User: The target is a DUF982 domain-containing protein from an unclassified Mesorhizobium, possibly just one domain of it: MTALRRFERPVVVRVGRHSTERIVFDVNEAANILLRDLHRQTERRRVAMDACLQVLRGEAHPPAARRAFVAAALEPKILRSD

The starting antibody Fv is: VH: QVQLVQSGAEVKKPGSSVKVSCKASGGSISDFAVSWVRQAPGQGLEWMGWILTYIGSTNYAQKFQGRVIITADESSNTAYMELNSLKSEDTAVYYCAKMNFGFLRDPSGNYLDGLDIWGQGTMVTVSS VL: DIVLTQTPLSLPVSLGDQASISCRSSQSLEDEPFLTSLHWYLQKPGQSPKLLIYKVSNRFSGVPDRFSGSGSGTDFTLKISRVEAEDLGVYFCSQTLLLKSITFGAGTKLELK

Structure prediction before any mutation:
């Protein structure tokens, strides 16, 4: 199924030292942001990354990972739209 | 460049356990996932599981669920695979490998995938 | 689990021959948007496997251009344009589409006639 990783609605965040706007369409991009662009080791980051991995293992569906990613993005205040 | 060095060969009796180590150098083990793959003599490759070390998240192949424990120790930059309740059919070379997720960009923007760096292998012989 | 079927299981060659190895998966490996998670490894005698090709057709660093990969869906091919002695060994295809069940083909032994 080609849409197994896609969010039903994108999440918009600003990341990096220039606050670059990123439109996050899927679990893959969310995992990239969690690993590469969020540098603090926080519980919400860990939970969100685990939720993304569950989708990639075929054990969960994108909505739960999306919700966890939004929660992680709120913590450092990078969330712009969900 | 990351390198993986594994612990030495082991001879074990049935019913015992083995714990193989995999020490990384040239990079932090917390920056990548480690996969474990075994190969019985004259046979093909069989995936056992992986760990994403920065969060301790693991996934085990169904065949090994309940017998395998994969861990990592960031302070020693080492991953471990423990296999319990050993049987003669567990005689194999055990490899650790750096696992890439094809969805992760490296700093150059490339999406590397698969198992790119392998340890030298650890022979585990289970005999009565 | 996704089953990978390699053919042939043994491929005798002379040095300088072209070689072709097939890998067929039990279900499509196509993924959105750019991931087809089918990879090729070479294991030389007495050595660990080494990554040759990832995501169907991408040569890993240091892999000679005589190696090429192709395919889509369920059918994939590794080609060696001119076999050299250092190419002898066992070739495995592998898939990482769903990370809970990573699988390998049974292997193809490339050996001298």
């Amino acid at each position: 199924m080609t849409a197994l990783r896609r969010f039903e609605r994108p999440v918009v965040v600003r990341v990096g030292r220039h606050s670059t706007e990123r439109i996050v369409f899927d679990v893959n991009e969310a995992a990239n942001i969690l690993l590469r662009d969020l540098h603090r080791q926080t519980e919400r980051r860990r939970v969100a990354m685990d939720a993304c991995l569950q989708v990639l293992r075929g054990e969960a569906h994108p909505p739960a990972a999306r919700r966890a990613f939004v929660a992680a993005a709120l913590e450092p205040k990078i969330l712009r739209s969900d | 460049q990351v390198q993986l060095v594994q612990s030495g060969a082991e001879v074990k009796k049935p019913g015992s356990s083995v714990k193989v180590s995999c020490k990384a150098s040239g990079g932090s083990i917390s920056d990548f996932a480690v996969s474990w793959v075994r190969q019985a003599p004259g046979q093909g490759l069989e995936w056992m599981g992986w760990i994403l070390t920065y969060i301790g998240s693991t996934n085990y192949a169904q065949k090994f669920q309940g017998r395998v424990i994969i861990t990592a120790d960031e302070s020693s930059n080492t991953a471990y695979m423990e296999l319990n309740s050993l049987k003669s059919e567990d005689t194999a070379v055990y490899y650790c490998a750096k696992m890439n997720f094809g969805f992760l960009r490296d700093p150059s923007g490339n999406y590397l995938d698969g198992l790119d760096i392998w340890g030298q292998g650890t022979m585990v012989t289970v005999s009565s | 689990d996704i089953v990978l079927t390699q053919t042939p299981l043994s491929l005798p060659v002379s040095l300088g021959d072209q070689a072709s190895i097939s890998c067929r998966s039990s279900q499509s490996l196509e993924d959105e948007p750019f991931l087809t998670s089918l990879h090729w490894y070479l294991q030389k005698p007495g050595q660990s496997p080494k990554l040759l090709i990832y995501k169907v057709s991408n040569r890993f660093s240091g892999v000679p251009d005589r190696f090429s990969g192709s395919g889509s869906g369920t059918d994939f091919t590794l080609k060696i344009s001119r076999v050299e002695a250092e190419d002898l060994g066992v070739y495995f295809c592998s898939q990482t589409l769903l990370l809970k069940s990573i699988t390998f083909g049974a292997g193809t032994k490339l050996e001298l006639k």

How does it sit?

Advisor: I number each chain sequentially, marking heavy-chain residues H: and light-chain residues L:, with target residues unprefixed. In CDR-H2, H:L52, H:Y54 and H:I55 cover a helical patch around L35, M49 and L53. In CDR-H3, H:F103 and H:L104 lie against A31 and N32, while H:R105 forms a salt bridge with E29. The light chain reaches T2, R57 and E59. All structures and outcomes here come from computation, and none has been confirmed by experiment.

User: What does H:R105Y + L:L99M do?

Advisor: It is predicted to be damaging. Tyrosine cannot keep the salt bridge of H:R105 with E29, and methionine replaces a leucine resting on R57. The mutant has no reliable pose, so its contacts are unknown.

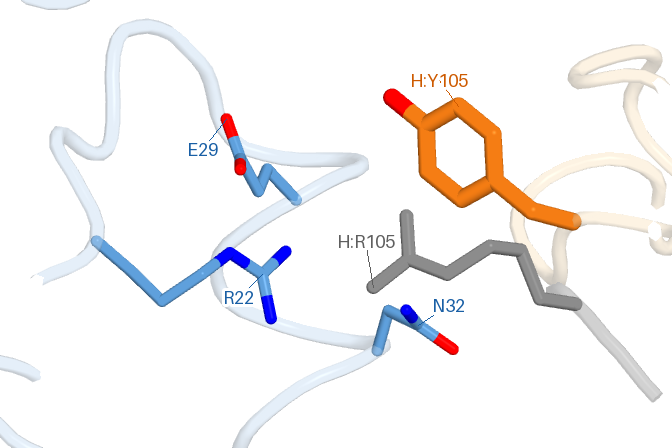
H:R105Y beside R22, E29 and N32, with the old side chain gray, the new one orange and target residues blue. These views use one predicted model apiece and draw its polar contacts as dashes; the text goes by what most predictions agree on, which may be fewer bonds.

User: And H:L104F + L:L35H?

Advisor: This is a better predicted binder and becomes the current lead. H:F104 trades the leucine's contacts with A31 and N32 for R36, while keeping L35. A flat ring plausibly suits both leucine and the long arginine side chain. L:H35 only grazes D26. Elsewhere, H:F101 gains L53 and hydrogen bonds rearrange, so the credit cannot be assigned to one mutation.

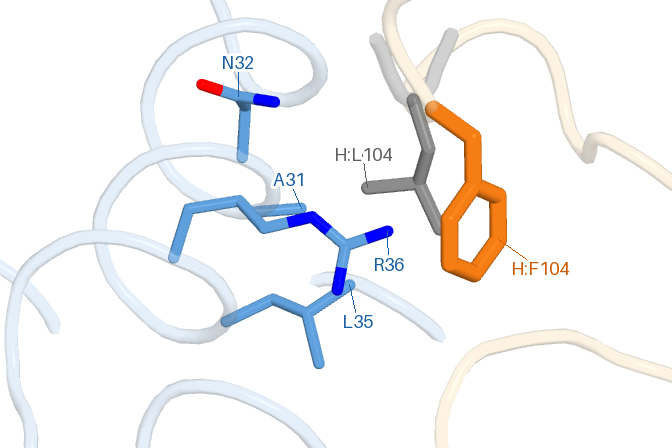
H:L104F with A31, N32, L35 and R36.

User: What about H:F103T + L:E32I?

Advisor: Expect sharply reduced affinity, with no dependable pose. H:F103 spans N28, A31 and L56, and threonine is probably too small to fill that space. L:E32I also alters a residue lying along the target's N-terminus.

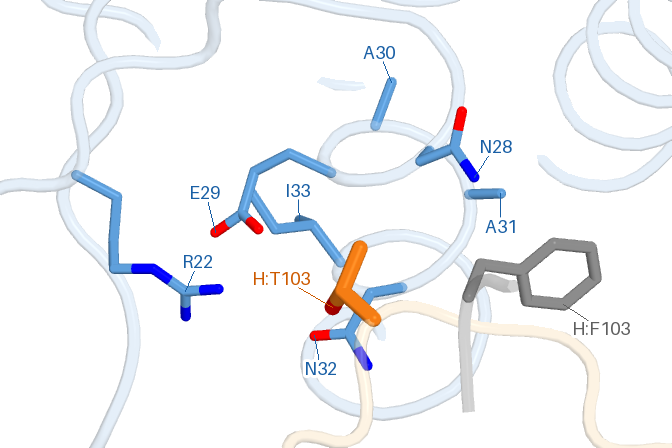
H:F103T laid onto the earlier pose, near N28, A31 and N32.

User: How does H:D31N + H:Y111F fare?

Advisor: It is predicted to be strongly damaging. H:D31 only brushes R36, but H:Y111 hydrogen-bonds to E29 and lies against N32. Losing its hydroxyl, or the aspartate's charge, may matter, though no trustworthy pose emerges to tell.

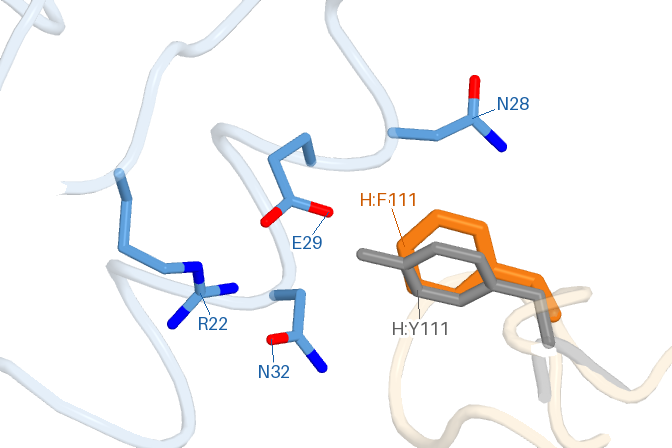
H:Y111F laid onto the earlier pose, near R22, N28, E29 and N32.

User: What happens with H:L52F + H:Y54F?

Advisor: The pair is predicted to be highly advantageous, and both are carried forward. At H:52, contact shifts from L53 to M49. H:F54 gives up hydrogen bonds to R45 and the L34 backbone but still covers L35, R45 and M49. Both rings now meet methionine, a good partner for aromatics, suggesting that nonpolar packing counts for more here than those bonds.

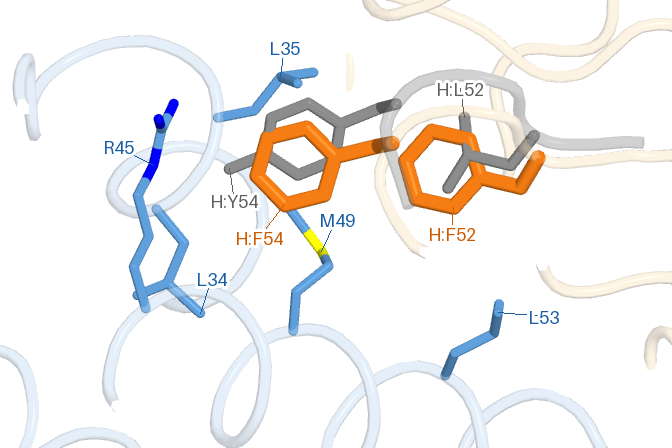
H:L52F and H:Y54F with L34, L35, R45, M49 and L53.

User: And H:I55Q + L:K100H?

Advisor: That gives a much poorer predicted binder, which cannot be placed with confidence. H:I55 sits against R46, M49, D50 and L53, where a longer, polar glutamine may fit badly. Histidine also removes most of the positive charge from a position beside R57 and near E59.

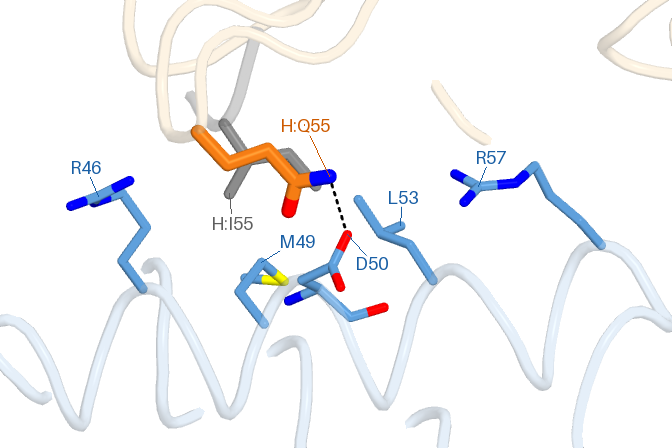
H:I55Q with R46, M49, D50, L53 and R57.

User: What about L:P33M + L:S37W?

Advisor: Predicted affinity falls steeply, and the pose becomes uncertain. L:P33 touches M1, and L:S37 just reaches R5. Removing proline could loosen CDR-L1, while tryptophan could crowd it.

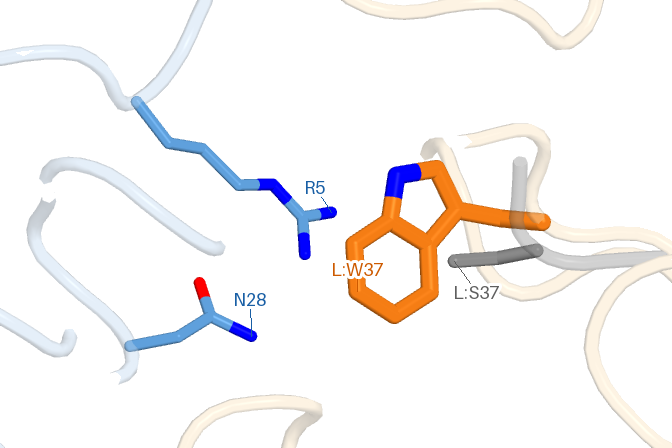
L:S37W laid onto the earlier pose, near R5 and N28.

User: How about H:F101Y + L:D31S?

Advisor: This mutant is predicted to be very damaging. H:F101 rests on L53, whereas tyrosine only skims L56, perhaps because its hydroxyl suits that nonpolar spot poorly. L:D31 has a salt bridge with R5 and a hydrogen bond to the L4 backbone, and serine keeps no stable contact.

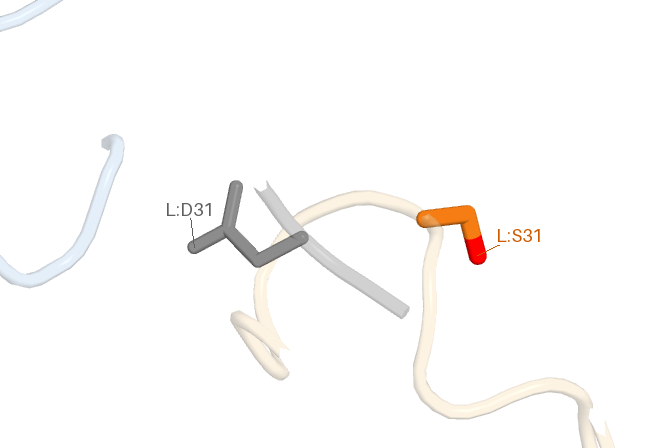
L:D31S, with the old binder laid onto the new pose and no target residue close enough to draw.

User: What does H:I55T + L:D31I do?

Advisor: It is expected to enhance affinity and becomes the current lead. Threonine, branched like isoleucine but smaller, keeps M49 and D50 while releasing R46 and L53. L:I31 rests on L4, and L:E32 takes over the salt bridge with R5, so the aspartate is evidently dispensable in this setting. H:F103 also gains M49, and H:Y111 hydrogen-bonds to D26.

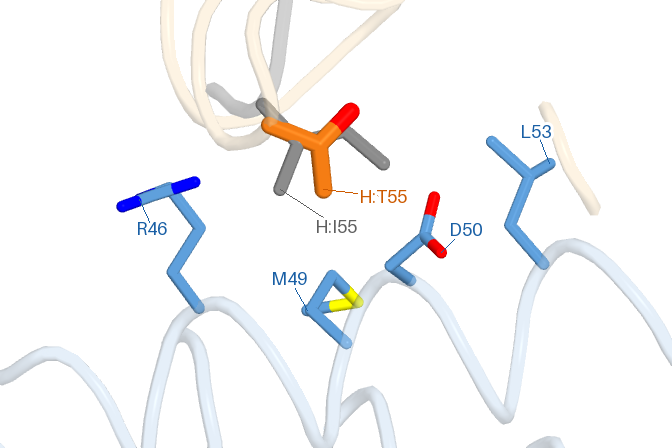
H:I55T with R46, M49, D50 and L53.

User: And H:F54Y + H:F101N?

Advisor: The prediction is a far poorer binder with no settled pose. The hydroxyl returns to the ring covering L35, R45 and M49, while a small polar amide replaces the ring on L53. Either could weaken the nonpolar patch.

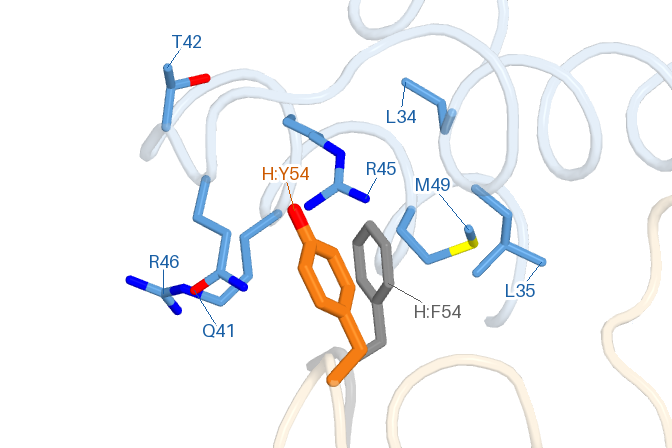
H:F54Y laid onto the earlier pose, near L35, R45 and M49.

User: What about H:R105Y + L:K100R?

Advisor: These are expected to reduce affinity. H:Y105 only grazes R22, E29 and N32. L:R100 keeps the lysine's hydrogen bond to the R57 backbone but loses its salt bridge with E59. Both glutamates thus lose partners. H:R105Y has now appeared in two poorer mutants, which suggests the E29 pairing is useful.

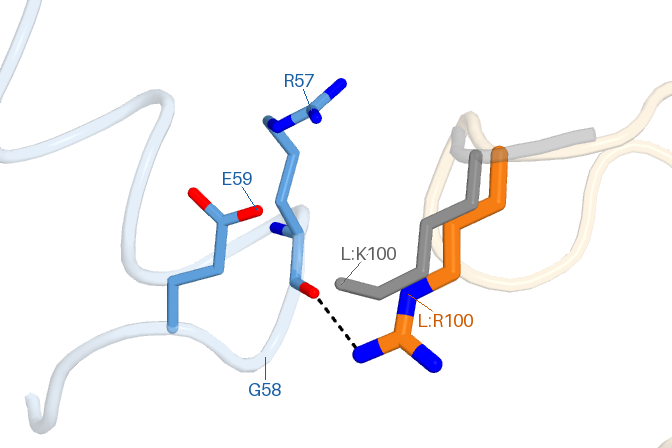
L:K100R with R57, G58 and E59.

User: How does H:F54Y + L:L98M fare?

Advisor: It is predicted to be severely damaging. H:Y54 hydrogen-bonds to Q41 and the L34 backbone but leaves R45, while L:M98 contacts R57 just as leucine does. The links from H:Y111 to D26 and L:E32 to R5 disappear. Three comparisons now favor phenylalanine over tyrosine at H:54, although each includes a second mutation.

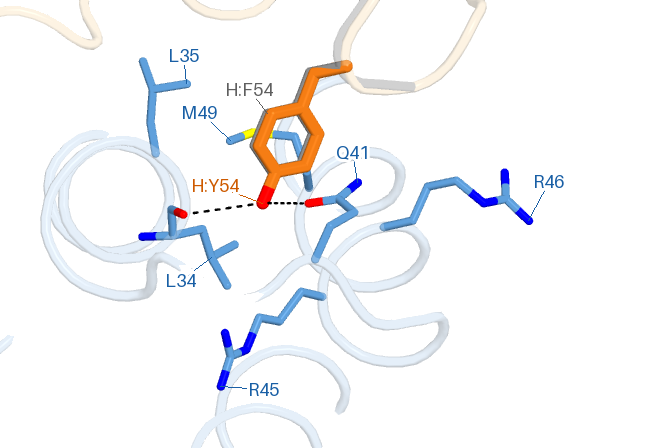
H:F54Y with L34, L35, Q41, R45, R46 and M49.

User: And H:S30Q + H:F103H?

Advisor: Expected affinity drops greatly, and no credible pose remains. H:S30 hardly reaches L35, whereas H:F103 lies among A31, L35, M49 and L56. Histidine keeps a ring but is probably too polar for those neighbors.

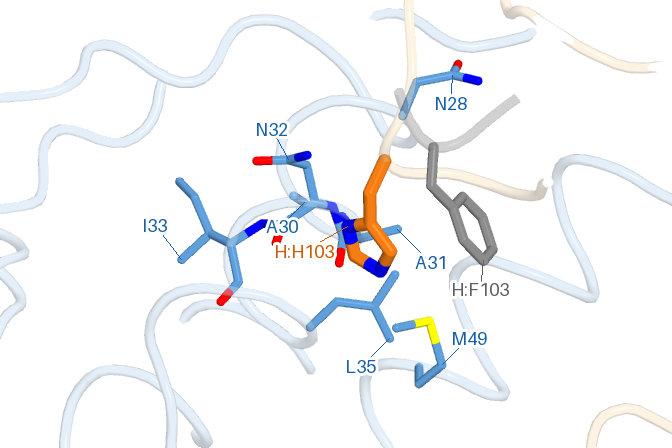
H:F103H laid onto the earlier pose, near A31, N32, L35 and M49.

User: What happens with H:F54E + H:F103N?

Advisor: This is a much poorer predicted binder, again without a reliable pose. Both rings covering L35 and M49 give way to polar side chains. R45 is nearby, but any attraction to the glutamate apparently fails to compensate.

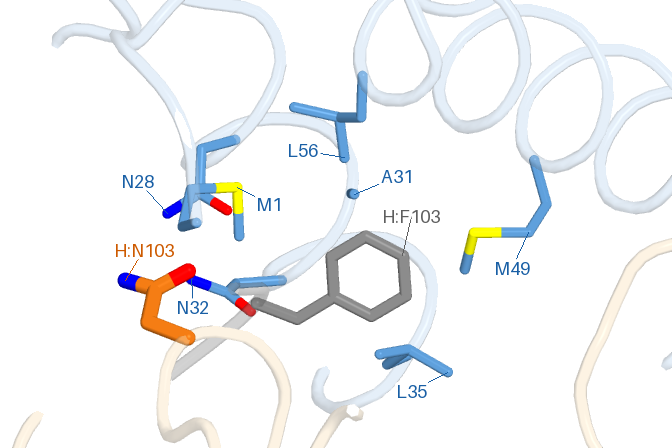
H:F103N near A31, N32, L35, M49 and L56.

User: What about H:D113E + L:T96D?

Advisor: The pair is predicted to be advantageous and is kept. Neither original residue holds a stable target contact. H:E113 just reaches R5, and L:D96 still makes none. L:E32 gains T2 but loses its salt bridge with R5. Extra negative charge might suit this arginine-rich target, but the contacts do not explain the gain.

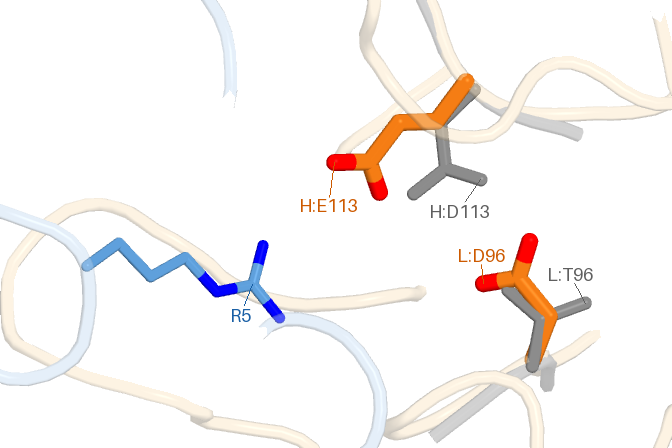
H:D113E and L:T96D with R5.

User: And L:P33D + L:L98I?

Advisor: They are expected to reduce affinity substantially. L:L98 lies against R57, but isoleucine loses that contact, perhaps because it branches closer to the backbone. L:L99 also loses its backbone hydrogen bond to R57. L:D33 brushes L4 where proline brushed M1, and L:E32 comes away from T2 and L4.

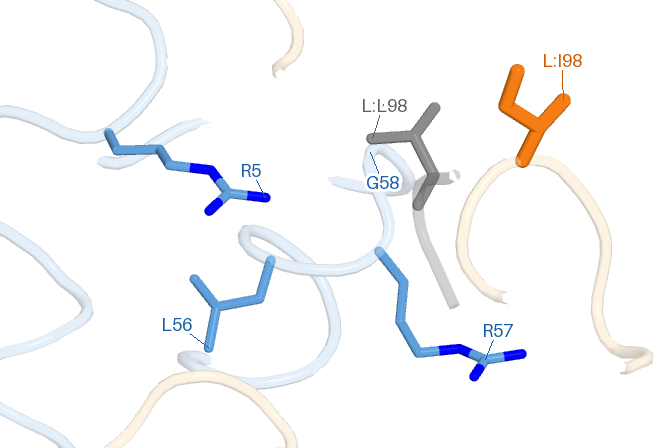
L:L98I with R5, L56, R57 and G58.

User: Which design is best overall?

Advisor: The current lead, a far better predicted binder than the start, with a confidently modelled interface. It carries H:L52F + H:Y54F + H:I55T + H:L104F + H:D113E + L:D31I + L:L35H + L:T96D.

Its sequence is: VH: QVQLVQSGAEVKKPGSSVKVSCKASGGSISDFAVSWVRQAPGQGLEWMGWIFTFTGSTNYAQKFQGRVIITADESSNTAYMELNSLKSEDTAVYYCAKMNFGFFRDPSGNYLEGLDIWGQGTMVTVSS VL: DIVLTQTPLSLPVSLGDQASISCRSSQSLEIEPFHTSLHWYLQKPGQSPKLLIYKVSNRFSGVPDRFSGSGSGTDFTLKISRVEAEDLGVYFCSQDLLLKSITFGAGTKLELK

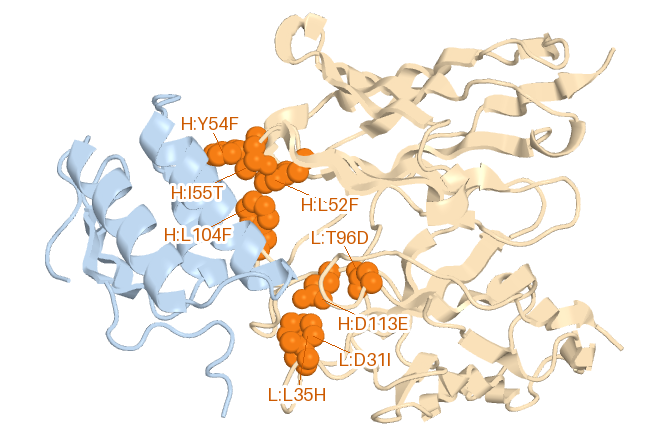
The final complex, with the target pale blue, the binder pale orange and side chains that differ from the start as orange spheres.

User: What does this target want from a binder?

Advisor: The predictions favor nonpolar rings over the helical patch of A31, L35, M49, L53 and L56, supplied by phenylalanines at H:52, H:54, H:101, H:103 and H:104. Beside them, H:55 suits a compact, branched residue such as threonine.

At the rim, they favor specific partners: H:R105 for E29, H:Y111 for D26, L:K100 for E59, and leucines at L:98 and L:99 against R57.

They disfavor small or polar replacements at H:103, hydroxyls or other polar groups at H:54 and H:101, losing the rim's salt bridges with E29 and E59, and possibly replacing L:P33. Because every mutant changes two residues, these single-position preferences remain inferences.